# Editing a nanobody against InvB

The target is InvB of the type III secretion apparatus.

Target sequence: MHYNIAERLRKTLSNMGYPVESSQFDAHSTIEISFTNIPSLYFSVIDDRLWLWSALDWMDSSTFTSWGAELWEELQAALCWVVTGQPVLGQGSEGYELKALVDDHCFDEESRLEELLEGFYVLCVRLSDRFSQSR

Starting nanobody, numbered sequentially along the chain: QVQLVESGGGLVQAGGSLRLSCAASGFTSSFKPMHWYRQAPGKEREWVAAILSSGRYTHYADSVKGRFTISRDNAKNTVYLQMNSLKPEDTAVYYCNVEIFKVNGPPEDYWGQGTQVTVSS

The two are predicted to dock like this:
């Protein structure tokens, strides 16, 4: 866990049927997980901690002004294998980011990474469906 | 390779029910978000519902929430859309879609040919 989180992530993704290109992965890399229906998800290793995050390109300050309470309600959903049990929505270098610090025990079983990815994916779908383009 | 075949469409009276099926084959990955979309005549294709591999996570468009239920049977590699309380505005071709994400590469998805649902008043 602490001594090679990048290798553990790579192994787990490979076991899920998603081989990781070795030339694009080390302990200081960011891995992009790309989808057709939501913004990409990223895993980043920062200070030996693993973050899962997405840049919500569709989000701006008007989203919060128009839908702040509803947005807050969506963000209250529990998210498995996240240290705080919930993601954080904040401003980062990519604009607005949905991000979560991955719990060390996420890699104790293959199914836990799948559970984390499913929860995060669904939240991204919900946010986009409800709030992108003022829908 | 990856193939999706929809079935279960047809003609039904308003207020009635239909159950669509999407049989999937050719997958090698365990994480396969699956979706239903629909396209009414003269309109753009719109998203209807999503279900993830475990079947525990589902999400619905507001226009169908409470009336439609997505489910999956992983032993049969089949996703279902139970459509209740159908309205004429639900008339559309319904498409099944699966995503196969990529690590550090462009995403892939696959579509079925669609199944027609017609709701008469």
């Amino acid at each position: 866990m602490h001594y090679n989180i990048a290798e553990r992530l790579r192994k787990t993704l490979s076991n899920m049927g998603y081989p990781v290109e070795s030339s694009q992965f080390d302990a200081h890399s960011t891995i992009e997980i790309s989808f057709t229906n939501i913004p990409s998800l990223y895993f980043s290793v920062i200070d030996d901690r693993l973050w899962l995050w997405s840049a919500l390109d569709w989000m701006d300050s008007s989203t919060f002004t128009s839908w702040g309470a509803e947005l807050w309600e969506e963000l209250q959903a529990a998210l498995c294998w996240v240290v705080t049990g919930q993601p954080v929505l904040g401003q980062g270098s990519e604009g607005y980011e949905l991000k979560a610090l991955v719990d060390d025990h996420c890699f104790d079983e293959e199914s836990r990474l799948e559970e984390l990815l499913e929860g995060f994916y669904v939240l991204c779908v919900r946010l986009s469906d409800r709030f992108s383009q003022s829908r | 390779q990856v193939q999706l075949v929809e079935s279960g469409g047809g003609l039904v009276q308003a207020g009635g029910s239909l159950r669509l099926s999407c049989a999937a084959s050719g997958f090698t990955s365990s994480f396969k978000p699956m979706h239903w979309y629909r396209q009414a005549p003269g309109k753009e294709r719109e998203w209807v519902a999503a279900i993830l591999s475990s079947g525990r996570y589902t999400h619905y468009a507001d226009s169908v929430k409470g009336r439609f239920t997505i489910s999956r049977d992983n032993a049969k590699n089949t996703v279902y859309l139970q459509m209740n309380s159908l309205k004429p505005e639900d008339t559309a071709v319904y498409y099944c879609n699966v995503e196969i994400f990529k690590v550090n590469g462009p995403p892939e998805d696959y579509w079925g040919q669609g199944t027609q649902v017609t709701v008469s008043s």

Nothing here is measured: structures and binding outcomes alike are computed predictions.

## Step 1: N104F

Problem: In the binder's CDR3, N104 rests against target I31 and hydrogen-bonds to the backbone of target E32. Is the N104F variant predicted to bind more strongly or weakly than the starting baseline?

Solution: More weakly, so the baseline stays. F104 touches target Q24, T30 and I31 and keeps the backbone pairing with E32, but loses the side-chain hydrogen bond. The added packing apparently cannot replace it.

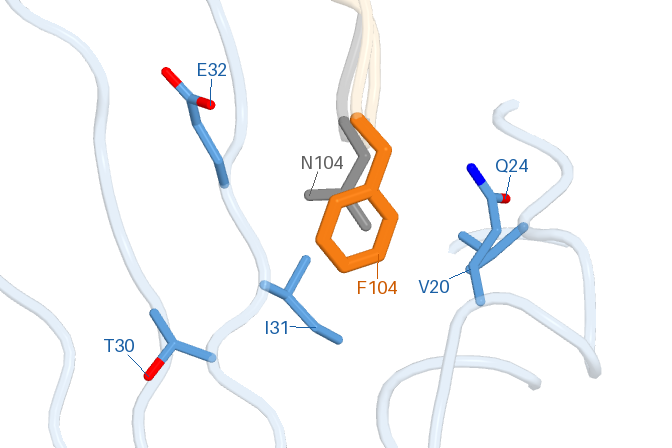
N104F near target Q24, T30, I31 and E32, with the old side chain gray, the new one orange and target residues blue. Each close-up shows one of several predicted models, with close polar atoms joined by dashes; the text goes by what most predictions agree on, which may be fewer bonds.

## Step 2: L52W and T58F

Problem: In CDR2, L52 lies against target E118 and Y121, while binder T58 makes no lasting contact. What is the predicted binding outcome of L52W with T58F?

Solution: A reduction, and neither edit is kept. W52 also reaches target V122, but CDR3 loses contacts with target S34 and N37. Extra bulk may shift the binder, though either edit could be responsible.

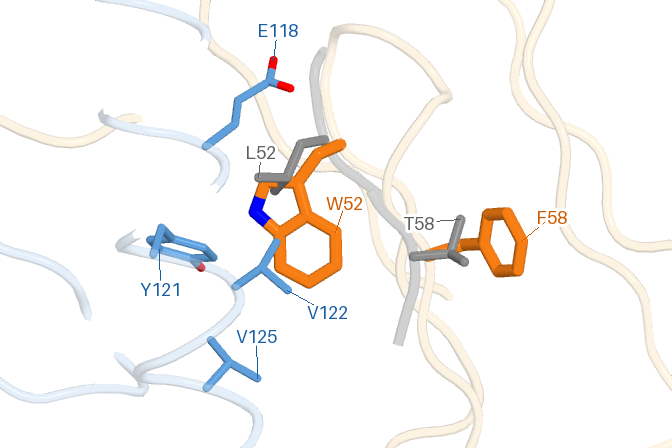
L52W and T58F with target E118, Y121, V122 and V125.

## Step 3: F31E and S54D

Problem: In CDR1, F31 nestles among target Y18, F35, L117, E118 and Y121. In CDR2, S54 hydrogen-bonds to target E118. Would F31E with S54D leave predicted binding unaffected?

Solution: No, it is predicted to drop sharply, and both are discarded. The variant cannot be placed reliably, so its contacts are unknown. Plausibly E31 buries a charge among hydrophobic groups, D54 repels target E118, or both.

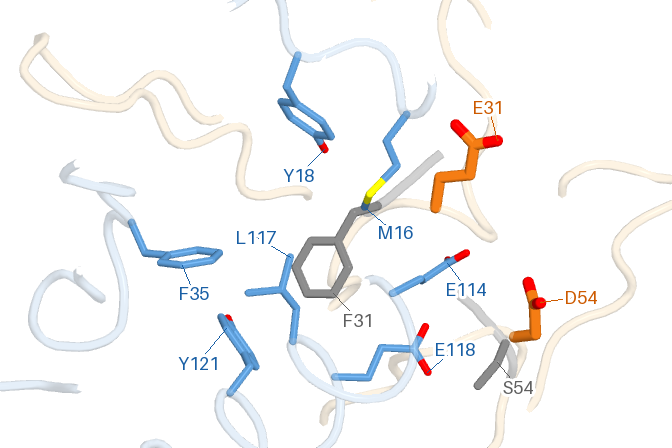
F31E and S54D laid onto the baseline's pose, with target Y18, F35, L117, E118 and Y121.

## Step 4: V103W

Problem: In CDR3, V103 touches target V20 and I31. Does V103W impair predicted binding?

Solution: Yes, severely, so valine stays. W103 contacts target L13, Y18, V20, I31 and I33 and hydrogen-bonds to the Y18 backbone, but binder E99 loses its hold on target N37. Fitting the large ring probably displaces another part of the loop.

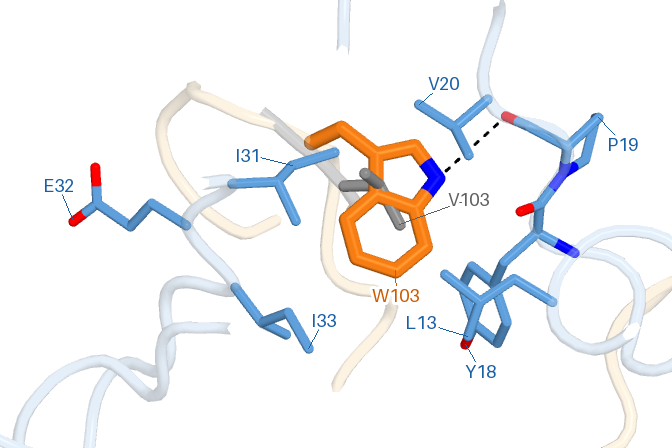
V103W among target L13, Y18, V20, I31 and I33.

## Step 5: Y57S and N104K

Problem: In CDR2, Y57 covers target helix residues E118, G119 and V122, while binder N104 meets target I31 and E32. Where does Y57S with N104K stand in predicted binding?

Solution: Behind the baseline, which is retained. S57 only grazes target E118 and V122, and K104 gives up the bonds to target E32, merely brushing Q24. Binder E99 loses hydrogen bonds too, and binder K65 approaches the like-charged target R126. Either edit could account for the decline.

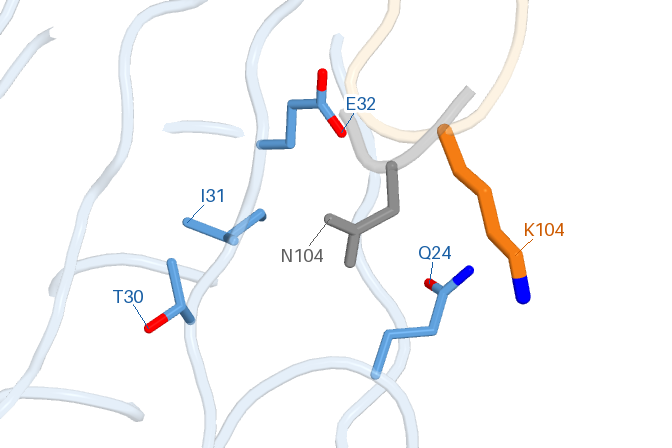
N104K with target Q24, T30, I31 and E32.

## Step 6: L52P

Problem: Binder L52 sits against E118 and Y121 on the target helix. Is the L52P variant a stronger or weaker binder in the prediction?

Solution: Neither; it is about on par, and leucine stays. P52 keeps only target E118, and binder Y37 and E99 lose hydrogen bonds to target N37. New packing of binder H59 on target V122 and binder V103 on target Y18 may compensate.

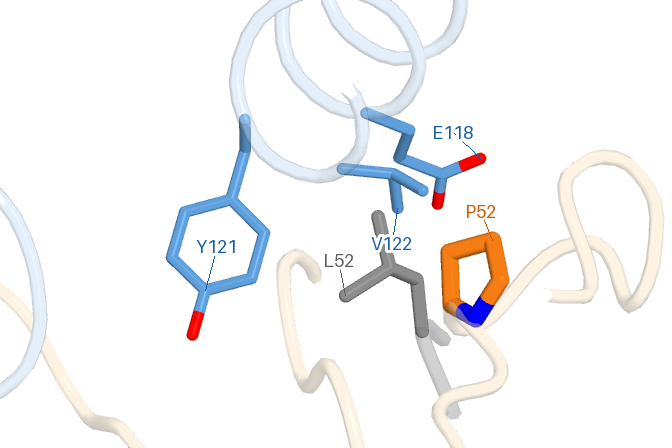
L52P beside target E118, Y121 and V122.

## Step 7: S54T and R56W

Problem: In CDR2, S54 bonds to target E118 through both backbone and side chain, and binder R56 forms a salt bridge with target E115. What do S54T and R56W together do to predicted binding?

Solution: They reduce it and are dropped. T54 keeps only the side-chain bond, W56 cannot form the salt bridge, and binder Y57 slips off target E118 and G119. This acidic patch likely prefers arginine, though the edits are not tested separately.

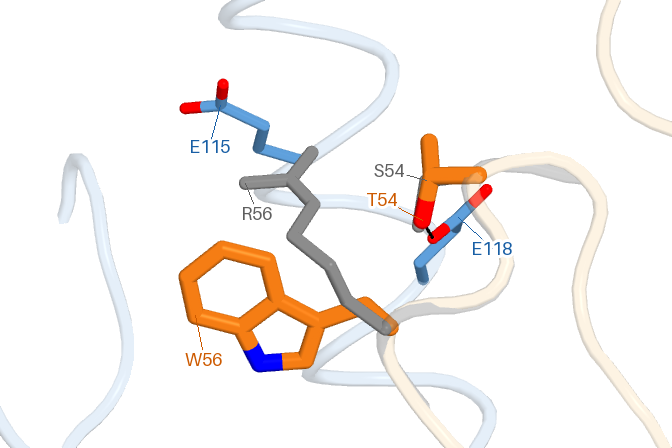
S54T and R56W with target E115 and E118.

## Step 8: Y57R

Problem: Binder Y57 spans target E118, G119 and V122. Is it true that Y57R would leave predicted binding unaffected?

Solution: No, binding is expected to drop, so tyrosine stays. R57 packs only against target E118, without a salt bridge, and binder Y37 and E99 lose hydrogen bonds to target N37. A flexible, charged chain seems to cover this helix surface less well.

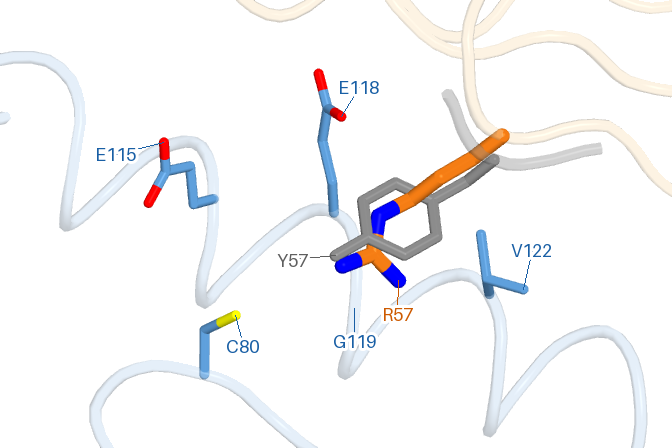
Y57R near target E115, E118, G119 and V122.

## Step 9: S29A and P106K

Problem: In CDR1, S29 touches and hydrogen-bonds to target Y18. In CDR3, P106 just brushes target S34. Does S29A with P106K impair predicted binding?

Solution: No, it is left about intact, and the baseline stands. A29 still touches target Y18 but has no hydroxyl to bond with, and K106 remains peripheral. The edits could each be neutral, or they could cancel.

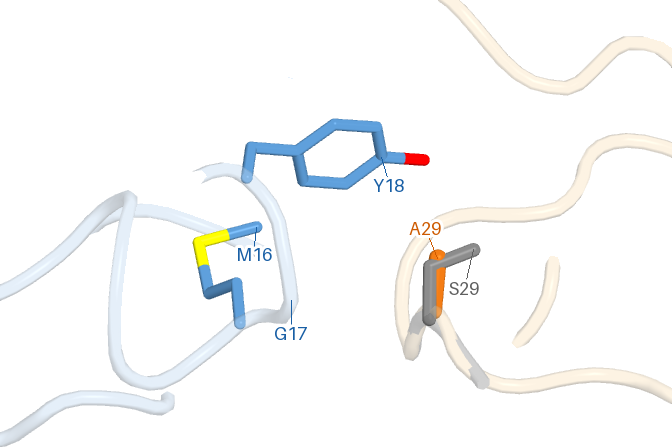
S29A beside target M16, G17 and Y18.

## Step 10: F101Y

Problem: In CDR3, F101 fits among target Y18, I33 and F35. Where does F101Y stand relative to the baseline in modelled binding?

Solution: Far behind, and it is rejected. No dependable pose emerges, so any explanation is tentative: this hydrophobic pocket may offer the added hydroxyl neither room nor a partner.

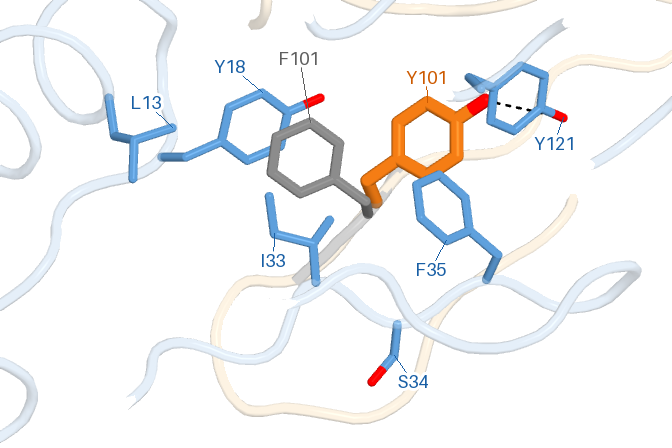
F101Y with target L13, Y18, I33 and F35.

## Step 11: P106K

Problem: Binder P106 makes only glancing contact with target S34. Is P106K alone predicted to give a stronger or weaker binder?

Solution: Stronger, and it becomes the baseline. K106 still hardly meets the target, while binder H35 gains packing against target N37. The lysine's contacts do not explain the gain; removing proline may let CDR3 settle better. In hindsight, S29A probably offsets this benefit in step 9.

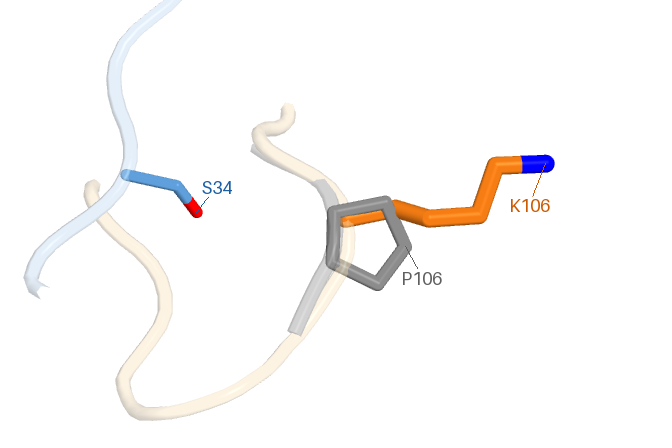
P106K near target S34.

## Step 12: Y57F

Problem: Binder Y57 lies across target E118, G119 and V122. What is the computed binding outcome of Y57F, which removes its hydroxyl?

Solution: A reduction, so tyrosine remains. F57 touches the same target residues, and the contacts leave the loss unexplained. Together with Y57R, this suggests that both ring and hydroxyl matter.

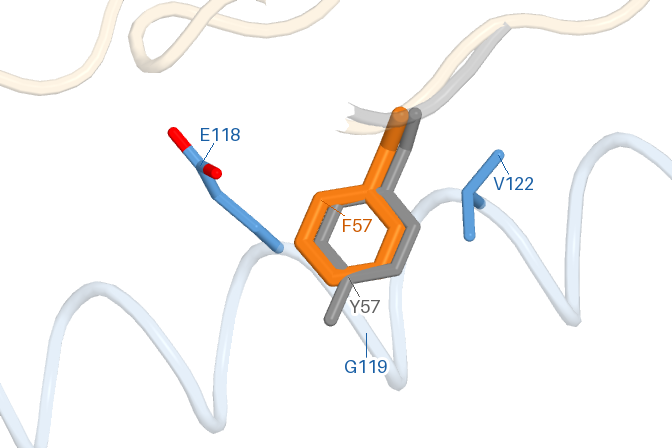
Y57F against target E118, G119 and V122.

## Step 13: F101M

Problem: Binder F101 occupies the pocket lined by target Y18, I33 and F35. Would F101M leave predicted binding unaffected?

Solution: No, it is predicted to rise, and F101M joins the baseline. M101 keeps those contacts and reaches target L117, while binder V103 gains target Y18. Slender, flexible and nonpolar, methionine probably follows the pocket better than the rigid ring of phenylalanine or tyrosine.

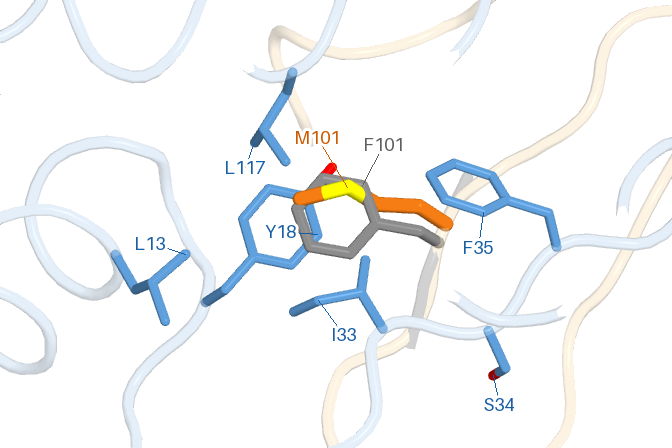
F101M among target Y18, I33, F35 and L117.

## Step 14: E99D and G105E

Problem: In CDR3, E99 touches target F35 and hydrogen-bonds to T36, N37 and Y121. The backbone of binder G105 bonds to target S34. Does E99D with G105E impair predicted binding?

Solution: No, it improves it, and both enter the baseline. D99 keeps most of the network, trading a bond to the target T36 side chain for packing, and E105 keeps the backbone bond. Binder P33 gains target F35, though binder F31, H35 and K102 each lose a contact. The shorter acid may fit more snugly, or replacing glycine may steady the loop; neither edit can be credited alone.

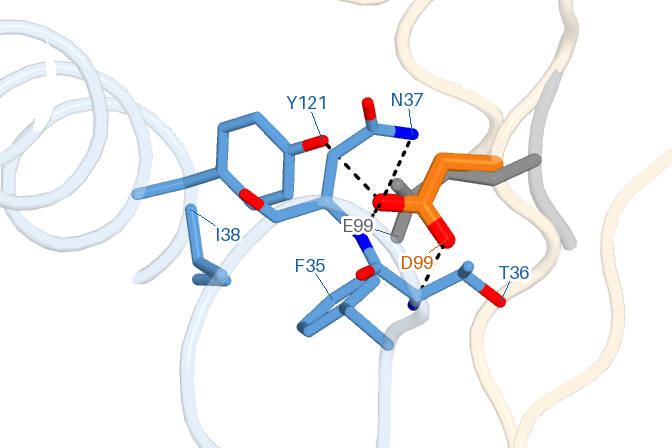
E99D with target F35, T36, N37 and Y121.

## Step 15: I100T

Problem: In CDR3, I100 only skims target S34 and F35. Where does I100T stand in predicted binding?

Solution: Level with the baseline, so it is not adopted. T100 is just as marginal, although binder D99 loses packing against target Y121. The side chain at position 100 seems to contribute little.

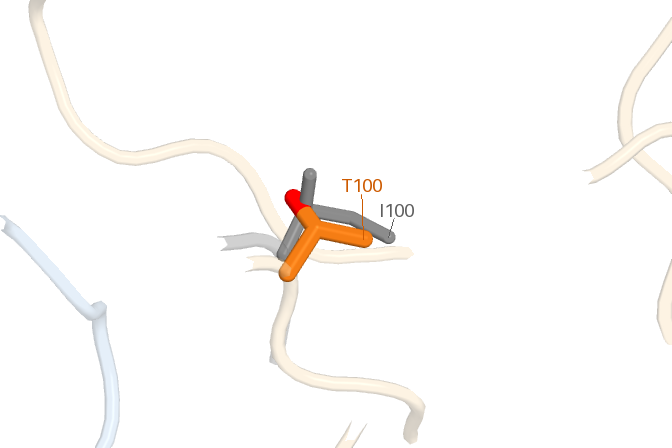
I100T, with no target residue close enough to be drawn.

## Step 16: K106I

Problem: Binder K106 grazes target S34. Is the K106I variant expected to bind more strongly or weakly?

Solution: Neither, and lysine stays. I106 makes the same faint contact. The gain in step 11 therefore likely comes from losing proline rather than adding charge.

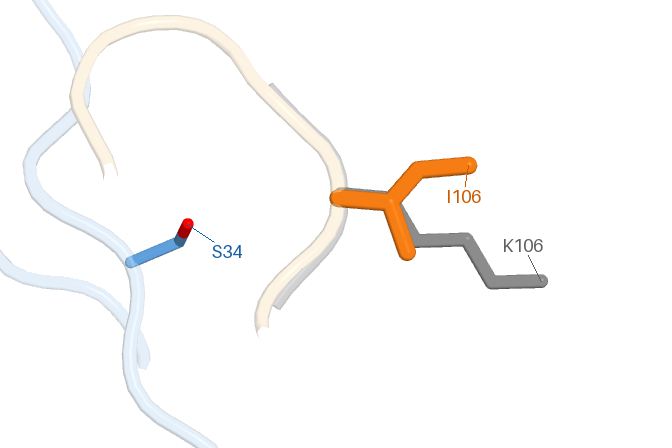
K106I near target S34.

## Step 17: E108D

Problem: In CDR3, E108 scarcely reaches target T36. What is the predicted binding outcome of E108D?

Solution: No meaningful shift, and the baseline holds. D108 is similarly peripheral, though binder P33 loses contact with target F35. Shortening an acid at the rim apparently matters little.

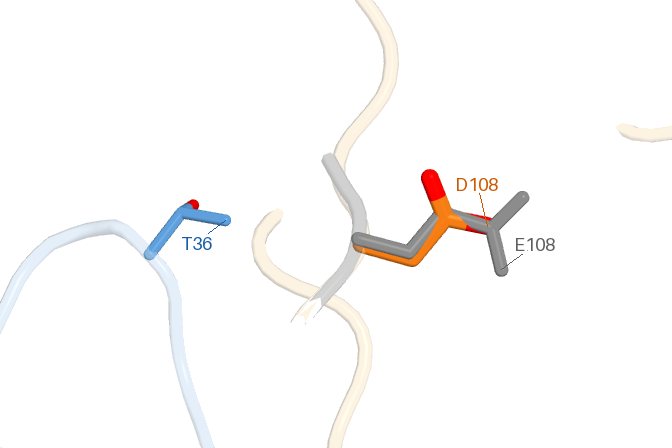
E108D near target T36.

## What this target wants

The best design carries E99D, F101M, G105E and P106K, all in CDR3, and is predicted to bind far better than the start.

Final sequence: QVQLVESGGGLVQAGGSLRLSCAASGFTSSFKPMHWYRQAPGKEREWVAAILSSGRYTHYADSVKGRFTISRDNAKNTVYLQMNSLKPEDTAVYYCNVDIMKVNEKPEDYWGQGTQVTVSS

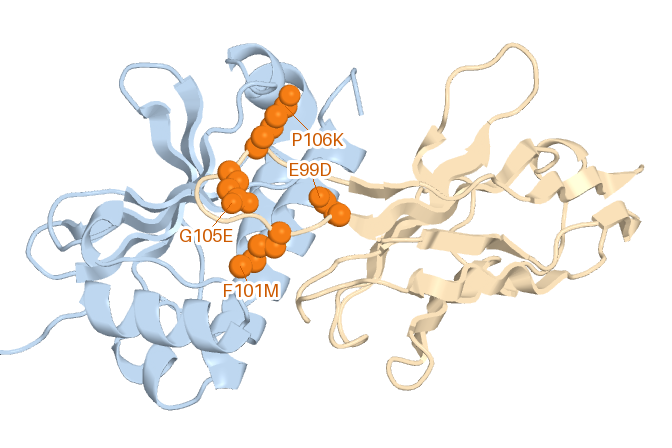
The final complex, with the target pale blue, the binder pale orange and side chains that differ from the start as orange spheres.

The predictions favor a CDR3 that fits closely along target residues 31 to 37. Binder position 101 does best with flexible, nonpolar methionine, and 103 with compact valine. Asparagine at 104 bonds to the target E32 backbone, and an acid at 99 ties together target T36, N37 and Y121, with aspartate favored when paired with binder E105. At binder position 106, lysine or isoleucine appears preferable to proline, while 100 and 108 tolerate the edits tried.

Elsewhere, the predictions favor keeping binder F31 in its largely hydrophobic site, Y57 on the target helix and probably S29 beside target Y18. Binder S54 and R56 suit the acidic target E118 and E115, although the evidence for them, as for F31, comes from paired edits.

The predictions argue against tryptophan at binder position 103, tyrosine at 101, replacing Y57, and extra packing gained at the expense of hydrogen bonds to target E32 or N37.